# Editing an antibody Fv against an AraC family ligand binding domain

The target is an AraC family ligand binding domain-containing protein from Bacillota: MQNYIFSNDFYKNIDLMVYTSGHEKCEPSHSYGPVVRTSYMFHYIHSGKGIYKCRDKTWHLKAGDMFLMIPQERIYYEADQDDPWEYSWIGLKGLKAEETIGRSTIFEDLVVHLPETSRIPRSFLACRLEE

The starting Fv, with heavy (H:) and light (L:) chains each numbered sequentially: VH: QVQLQESGPGLVKPSETLSLTCTVSGGSIKRGSLQWTWIRQSPGKGLEWIGHIKFTGNTYYNPSLKSRLTISIDTSKTQFSLKLSSVTAADTAIYYCVRDDPITDTAIWGQGTMVTVSS VL: DIQMTQSPSSLSASVGDRVTITCQASQDIANLFNWYQQKPGKAPKLLIYDATKLQTGVPSRFSGSGSGTDFTFTISSLQPEDIATYFCQHFDEDSQAFGGGTKVEIK

Co-folded model of the target and the binder:
Amino acid sequence: MQNYIFSNDFYKNIDLMVYTSGHEKCEPSHSYGPVVRTSYMFHYIHSGKGIYKCRDKTWHLKAGDMFLMIPQERIYYEADQDDPWEYSWIGLKGLKAEETIGRSTIFEDLVVHLPETSRIPRSFLACRLEE
Amino acid sequence: QVQLQESGPGLVKPSETLSLTCTVSGGSIKRGSLQWTWIRQSPGKGLEWIGHIKFTGNTYYNPSLKSRLTISIDTSKTQFSLKLSSVTAADTAIYYCVRDDPITDTAIWGQGTMVTVSS
Amino acid sequence: DIQMTQSPSSLSASVGDRVTITCQASQDIANLFNWYQQKPGKAPKLLIYDATKLQTGVPSRFSGSGSGTDFTFTISSLQPEDIATYFCQHFDEDSQAFGGGTKVEIK
């Protein structure tokens, strides 16, 4: 896992602190979990497929999907064996992160689809290019 | 229908290597979510996690055993194995192999095999 | 290294009694926590996962509660077939730890 710090443009107006960010072209069946995290983590899928499990729900995700990992909630994820995903992640901290994310629909939904034309995927494309 | 069966010598001499194999039938071992686990049970220490392995070869060991421990997987034979070197009487236990599945929240246990360390 | 401290080590109760077993983790493990039942001569059987959730086929008299460091297992009305040793377990991607077990007997 790469761990480095840079600005997260898609949250500029919210004044959020990026704790960690990175990018990975996953190997087939690369998995992570079961674990709990201490920060909010967004993962954006650039290509490929995988699964995300949280709250006893399992999502089958693909390019354009973004999933949220919430502190102290058990997660598991796994890249597809045949078409493994490539993703970028951004970890967020701070009181403003908790207030903003806790009031958002993604706090309840955990998964959202973001077309490439939206501003948010462009910020994750910057993470991808650093690899 | 997935079944796990432990096999290996029931008696091992002190200072030698304990070697066990778990044979998996009725299912594939090529799922990234599955953890192929060794656990042992003795009257003095109860249940003790030894370690586990994913089919990709990633291994995770109990720190108290790590220096003597090798867990490996052979996907062509649908088997995973345990080697514990330099055994003593403290290693006498029932050894279980287990398939842990964090996606389905299930665990499938073998029947267990008794291993005695004695001269 | 997470240590699980389970109590009591044994208990004896009558059929119909409420039975409570506790387990304490040496650090916050959220809900990465299970309860197992082991009957004499058998391998352990998973009863409760994620601290509170019943495994398929487990009777509703069994329950679990807690998160973080303090966990409780309850049998609301003890039955003769519940004679067993019960174990708590912490697990995550890279480690597992078991409590010392609680032997439950009928008076």

Every structure and outcome here is a computed prediction, and none comes from a lab measurement.

## Round 1: H:Q35L + L:E93Y

H:Gln35, in CDR-H1, only grazes target Gly33 and Pro34. L:Glu93, in CDR-L3, lies against target Tyr32 and Gly33, hydrogen bonds to the Gly33 backbone, and shares a backbone hydrogen bond with Pro34.

The pair gives a large predicted loss, so the starting design remains the parent, the best design so far. The variant has no reliable binding pose to inspect. Both edits change the surroundings of the same target loop, and this round cannot say whether one or both are responsible.

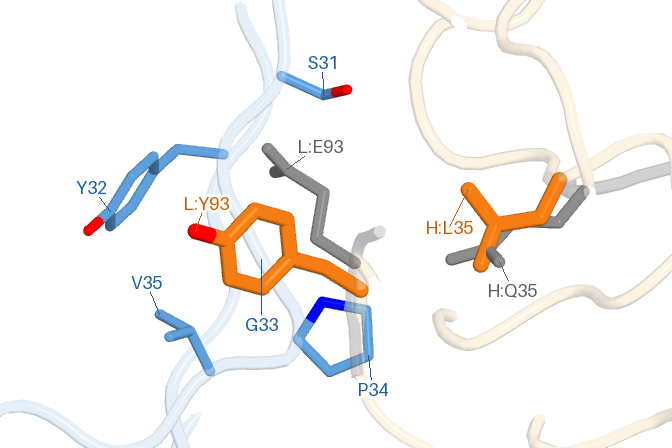
H:Q35L + L:E93Y beside target Tyr32, Gly33 and Pro34, with old side chains in gray, new ones in orange and target residues in blue. The close-ups each come from a single predicted structure, whose polar contacts are dashed; the text goes by what most predictions agree on, which may be fewer bonds.

## Round 2: H:T104N + H:D105F

In CDR-H3, H:Thr104 makes marginal contact with target Lys53. H:Asp105 forms salt bridges with target Lys53 and Arg74, though it also sits near the like-charged Asp56.

Here too the predicted loss is large, and the Fv finds no convincing placement. Phenylalanine puts a bulky, uncharged ring where a carboxylate paired with basic side chains. That is the likeliest cause, although the edit at H:104 may contribute.

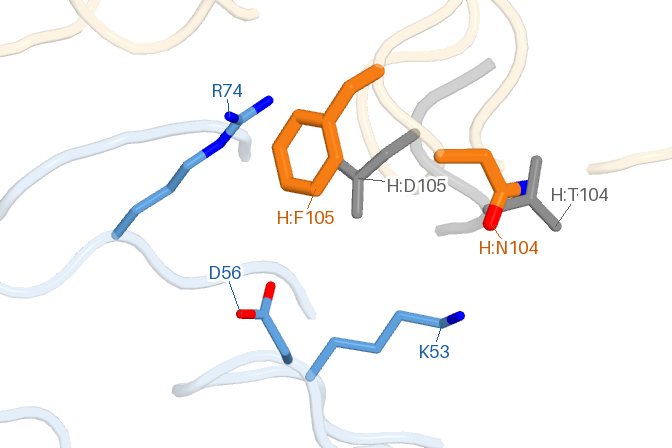
H:T104N + H:D105F near target Lys53, Asp56 and Arg74.

## Round 3: H:G32N

H:Gly32, in CDR-H1, lightly brushes target Ser29, Ser31, Tyr76 and Glu78.

This single edit brings a large predicted loss, with no dependable pose. Glycine can approach a surface closely and adopt backbone angles that other residues find costly. Either property could matter where this loop meets the target's strands.

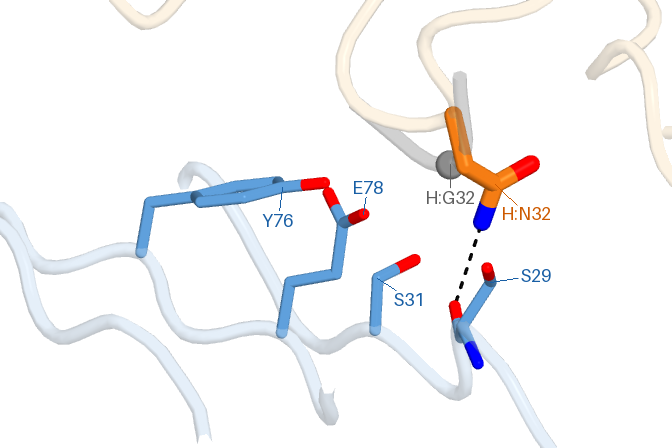
H:G32N among target Ser29, Ser31, Tyr76 and Glu78.

## Round 4: H:G32D

The same glycine, at the edge of target Ser29, Ser31, Tyr76 and Glu78, now becomes aspartate.

Again the result is a large predicted loss, and the pose is unresolved. Repulsion from target Glu78 is possible, but neutral asparagine fares badly too. The simpler inference is that a side chain of this size does not fit.

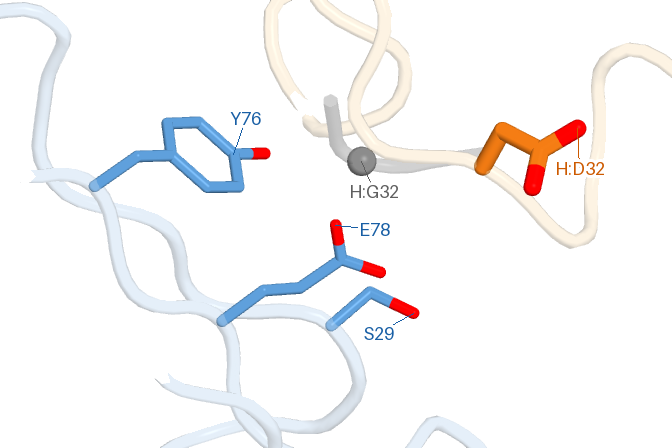
H:G32D near target Ser29, Tyr76 and Glu78.

## Round 5: L:D50R + L:D92T

L:Asp50, in CDR-L2, rests against target Arg74 and forms a salt bridge with it, with target Asp56 close by. L:Asp92, in CDR-L3, is just within reach of target Pro34.

A large predicted loss follows, leaving no trustworthy complex. Arginine at L:50 might have paired with target Asp56, but it also replaces an attraction to Arg74 with a repulsion. That reversal probably dominates, though the threonine is not tested separately.

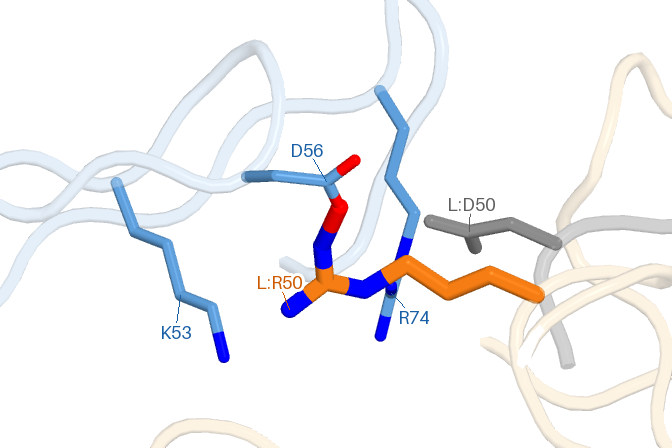
L:D50R near target Lys53, Asp56 and Arg74.

## Round 6: L:A30K + L:L32I

Both positions are in CDR-L1. L:Ala30 sits against target Val36, while L:Leu32 nestles among target Pro34, Val35, Val36 and Arg74.

The edits produce a large predicted loss and no well-defined pose. Lysine adds length and charge at a small nonpolar contact. Isoleucine stays hydrophobic but branches nearer the backbone than leucine, which could spoil a close fit. Either might be enough.

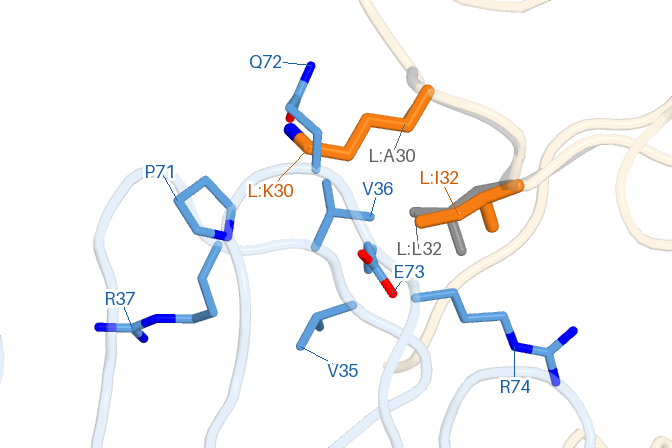
L:A30K + L:L32I overlaid on the parent's pose, near target Val35, Val36, Gln72 and Arg74.

## Round 7: H:Q35F + L:D92N

H:Gln35 skims target Gly33 and Pro34, and L:Asp92 has only a glancing contact with that proline.

This is a predicted gain, and the variant becomes the parent. H:Phe35 now packs against target Pro34, while L:Asn92 stays peripheral. Elsewhere, L:Ala30 picks up contact with target Gln72. Aromatic rings pack well against proline, which makes phenylalanine the more visible explanation, but removing the charge at L:92 may also help.

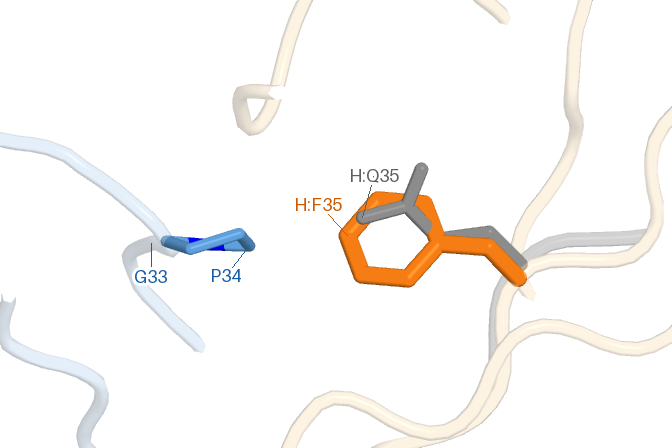
H:Q35F beside target Gly33 and Pro34.

## Round 8: L:E93Y

The tyrosine edit from round 1 returns alone, on the new parent. The outgoing L:Glu93 contacts target Tyr32 and Gly33 and hydrogen bonds to the backbone at Gly33 and Pro34.

The outcome is a predicted gain, so L:Tyr93 is carried forward. It keeps the packing and the backbone bond to target Pro34, and extends to Val35. The bond to Gly33 disappears, as does one between H:Lys54 and target Ser31. Broader coverage of the loop apparently outweighs both.

This also casts suspicion on H:Q35L in round 1, although the backgrounds differ and the tyrosine could depend on the round 7 edits.

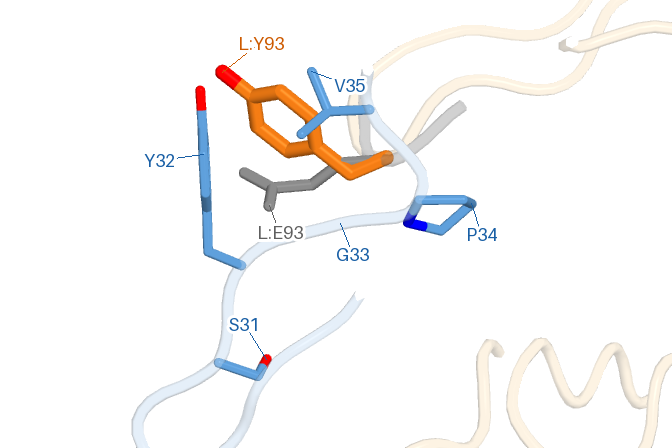
L:E93Y along target Tyr32, Gly33, Pro34 and Val35.

## Round 9: L:D28G + L:L32Q

L:Asp28, in CDR-L1, hydrogen bonds to target Gln72. L:Leu32 fills the space bordered by target Pro34, Val35, Val36 and Arg74.

Together the edits cause a large predicted loss, and neither is kept. L:Gly28 has no lasting contact with the target. L:Gln32 still reaches the valines and Arg74 but loses Pro34.

The disturbance spreads: L:Ala30 leaves target Gln72, L:Asp50 stops packing against Arg74, and H:Pro102 loses its backbone bond to that arginine. A polar amide probably suits this largely nonpolar patch poorly. With round 6, this suggests that both leucine's shape and its hydrophobicity matter, though each round includes another edit.

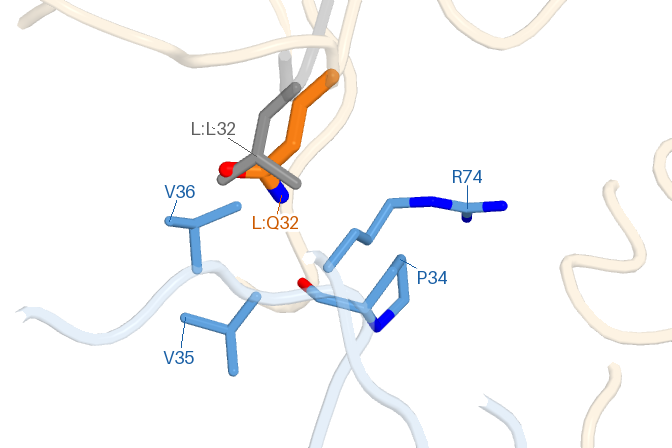
L:L32Q among target Pro34, Val35, Val36 and Arg74.

## Round 10: H:F55Y + H:T56V

In CDR-H2, H:Phe55 leans on target Ser29, and H:Thr56 makes faint contact with target Pro28 and Ser29.

The variant shows a predicted loss and is set aside. H:Tyr55 no longer holds a steady contact, and H:Val56 takes over against Ser29. H:Lys54 gains hydrogen bonds to target Ser31 and Tyr76, while H:Gly32 loses a backbone bond that it makes to Tyr76 in the parent. The heavy-chain loops seem to settle differently, and the new hydrogen bonds evidently do not compensate.

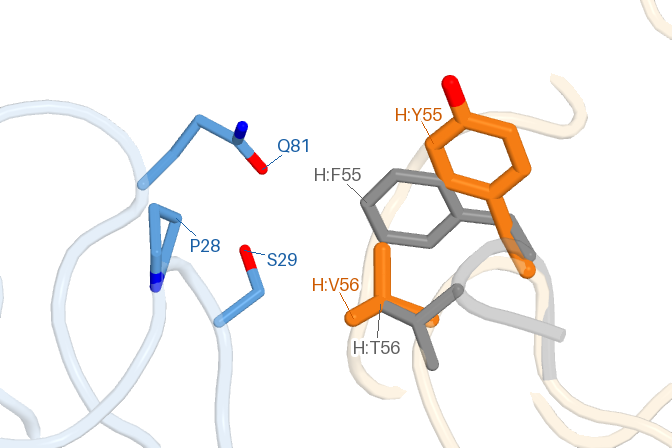
H:F55Y + H:T56V near target Pro28, Ser29 and Gln81.

## Round 11: L:Y93T

L:Tyr93 covers target Tyr32, Gly33 and Val35, and its backbone bonds to Pro34.

Threonine gives a predicted loss, so tyrosine stays. L:Thr93 retains the backbone bond and adds hydrogen bonds to the backbone of target Gly33 and Pro34, but gives up the packing. Glutamate and threonine both offer side-chain hydrogen bonds here, and both trail tyrosine in direct comparisons. The position therefore seems to reward a broad ring surface more than polar contacts.

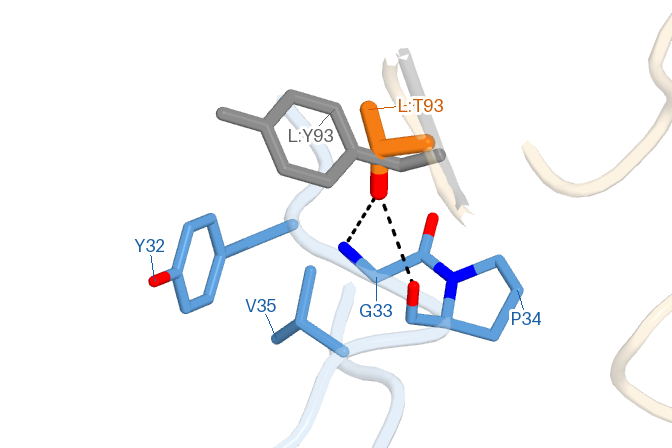
L:Y93T along target Tyr32, Gly33, Pro34 and Val35.

## Round 12: L:D28N + L:Y49E

L:Asp28 supplies the hydrogen bond to target Gln72. L:Tyr49, a framework residue, sits at the fringe of target Asp56 and Arg74.

The prediction is essentially unchanged, and the parent stands. L:Asn28 now only brushes Gln72, while L:Glu49 forms a salt bridge with Arg74. The two effects may cancel. Alternatively, both may be small, since that arginine already has acidic partners in H:Asp105 and L:Asp50.

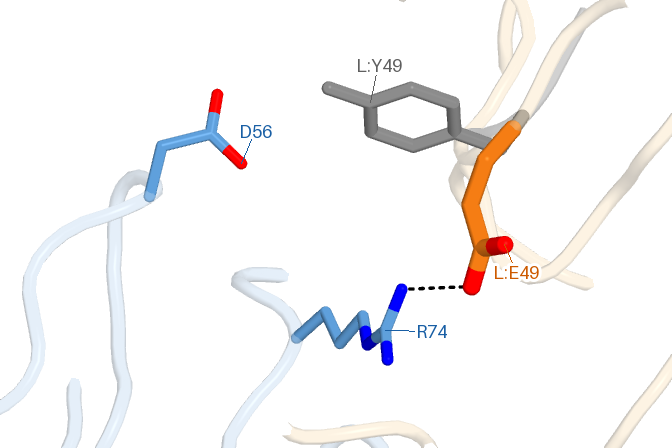
L:Y49E near target Asp56 and Arg74.

## Round 13: H:G32N

The edit from round 3 is repeated on the current parent, where H:Gly32 makes a backbone hydrogen bond to target Tyr76.

Once more there is a large predicted loss, with no credible pose. Improvements elsewhere have not made this position tolerant of asparagine. The result supports the idea that the loop needs glycine's small size or backbone freedom.

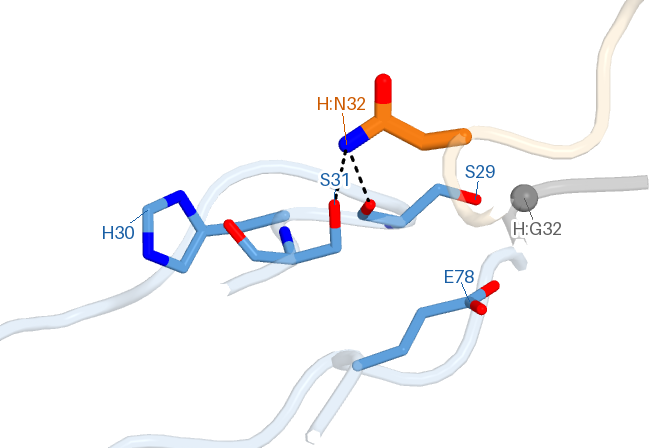
H:G32N near target Ser29, His30, Ser31 and Glu78.

## Round 14: H:L34D + H:D100L

Neither H:Leu34, in CDR-H1, nor H:Asp100, in CDR-H3, has a persistent contact with the target.

The swap yields a predicted gain, and both edits are kept. The new residues do not engage the target either, so contacts do not explain the result. An indirect effect on loop shape is possible, as H:34 lies between the contacting H:Ser33 and H:Phe35, and H:100 is close in sequence to H:Pro102.

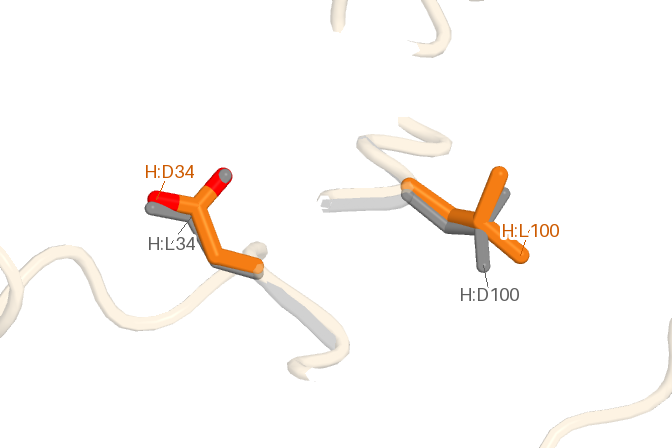
H:L34D + H:D100L, with no target residue close enough to be drawn.

## The resulting design

The round 14 variant is the best overall, carrying H:L34D + H:Q35F + H:D100L + L:D92N + L:E93Y. It represents a large predicted gain over the start, and its interface is modelled with confidence.

Final sequence: VH: QVQLQESGPGLVKPSETLSLTCTVSGGSIKRGSDFWTWIRQSPGKGLEWIGHIKFTGNTYYNPSLKSRLTISIDTSKTQFSLKLSSVTAADTAIYYCVRLDPITDTAIWGQGTMVTVSS VL: DIQMTQSPSSLSASVGDRVTITCQASQDIANLFNWYQQKPGKAPKLLIYDATKLQTGVPSRFSGSGSGTDFTFTISSLQPEDIATYFCQHFNYDSQAFGGGTKVEIK

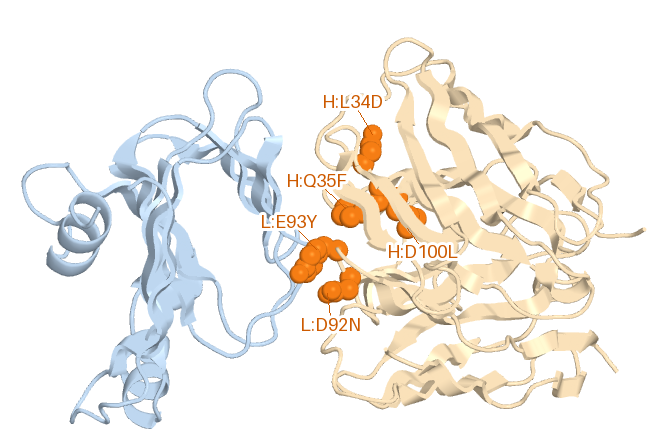
The whole final complex, with the target in pale blue, the binder in pale orange and side chains that differ from the start as orange spheres.

## What this target wants from a binder

The predictions favor aromatic and aliphatic packing around the target's Tyr32 to Val36 segment. H:Phe35, H:Pro102, L:Leu32 and L:Phe91 surround target Pro34, L:Tyr93 covers its neighbors, and the small L:Ala30 meets Val36. Tyrosine at L:93 has the clearest support, because it is compared through single edits.

At target Lys53 and Arg74, the favored designs keep the acidic H:Asp105 and L:Asp50, while L:Lys53 pairs with target Asp56. At the edge, L:Asp28 bonds to target Gln72.

Along the target's strands, the models favor a close backbone approach. H:Gly32 bonds to Tyr76, H:Ser33 to Glu78, and H:Pro102 and H:Ile103 to Lys53. H:Ile103 also packs against target Ile51 and Tyr76, and H:Phe55 against Ser29.

The predictions argue most directly against asparagine or aspartate at H:32 and against shrinking L:Tyr93 to threonine. Paired edits also caution against replacing L:Leu32, or removing or reversing the acidic charges facing target Arg74. Additional hydrogen bonds or salt bridges alone are no assurance of a predicted gain, especially when they cost packing.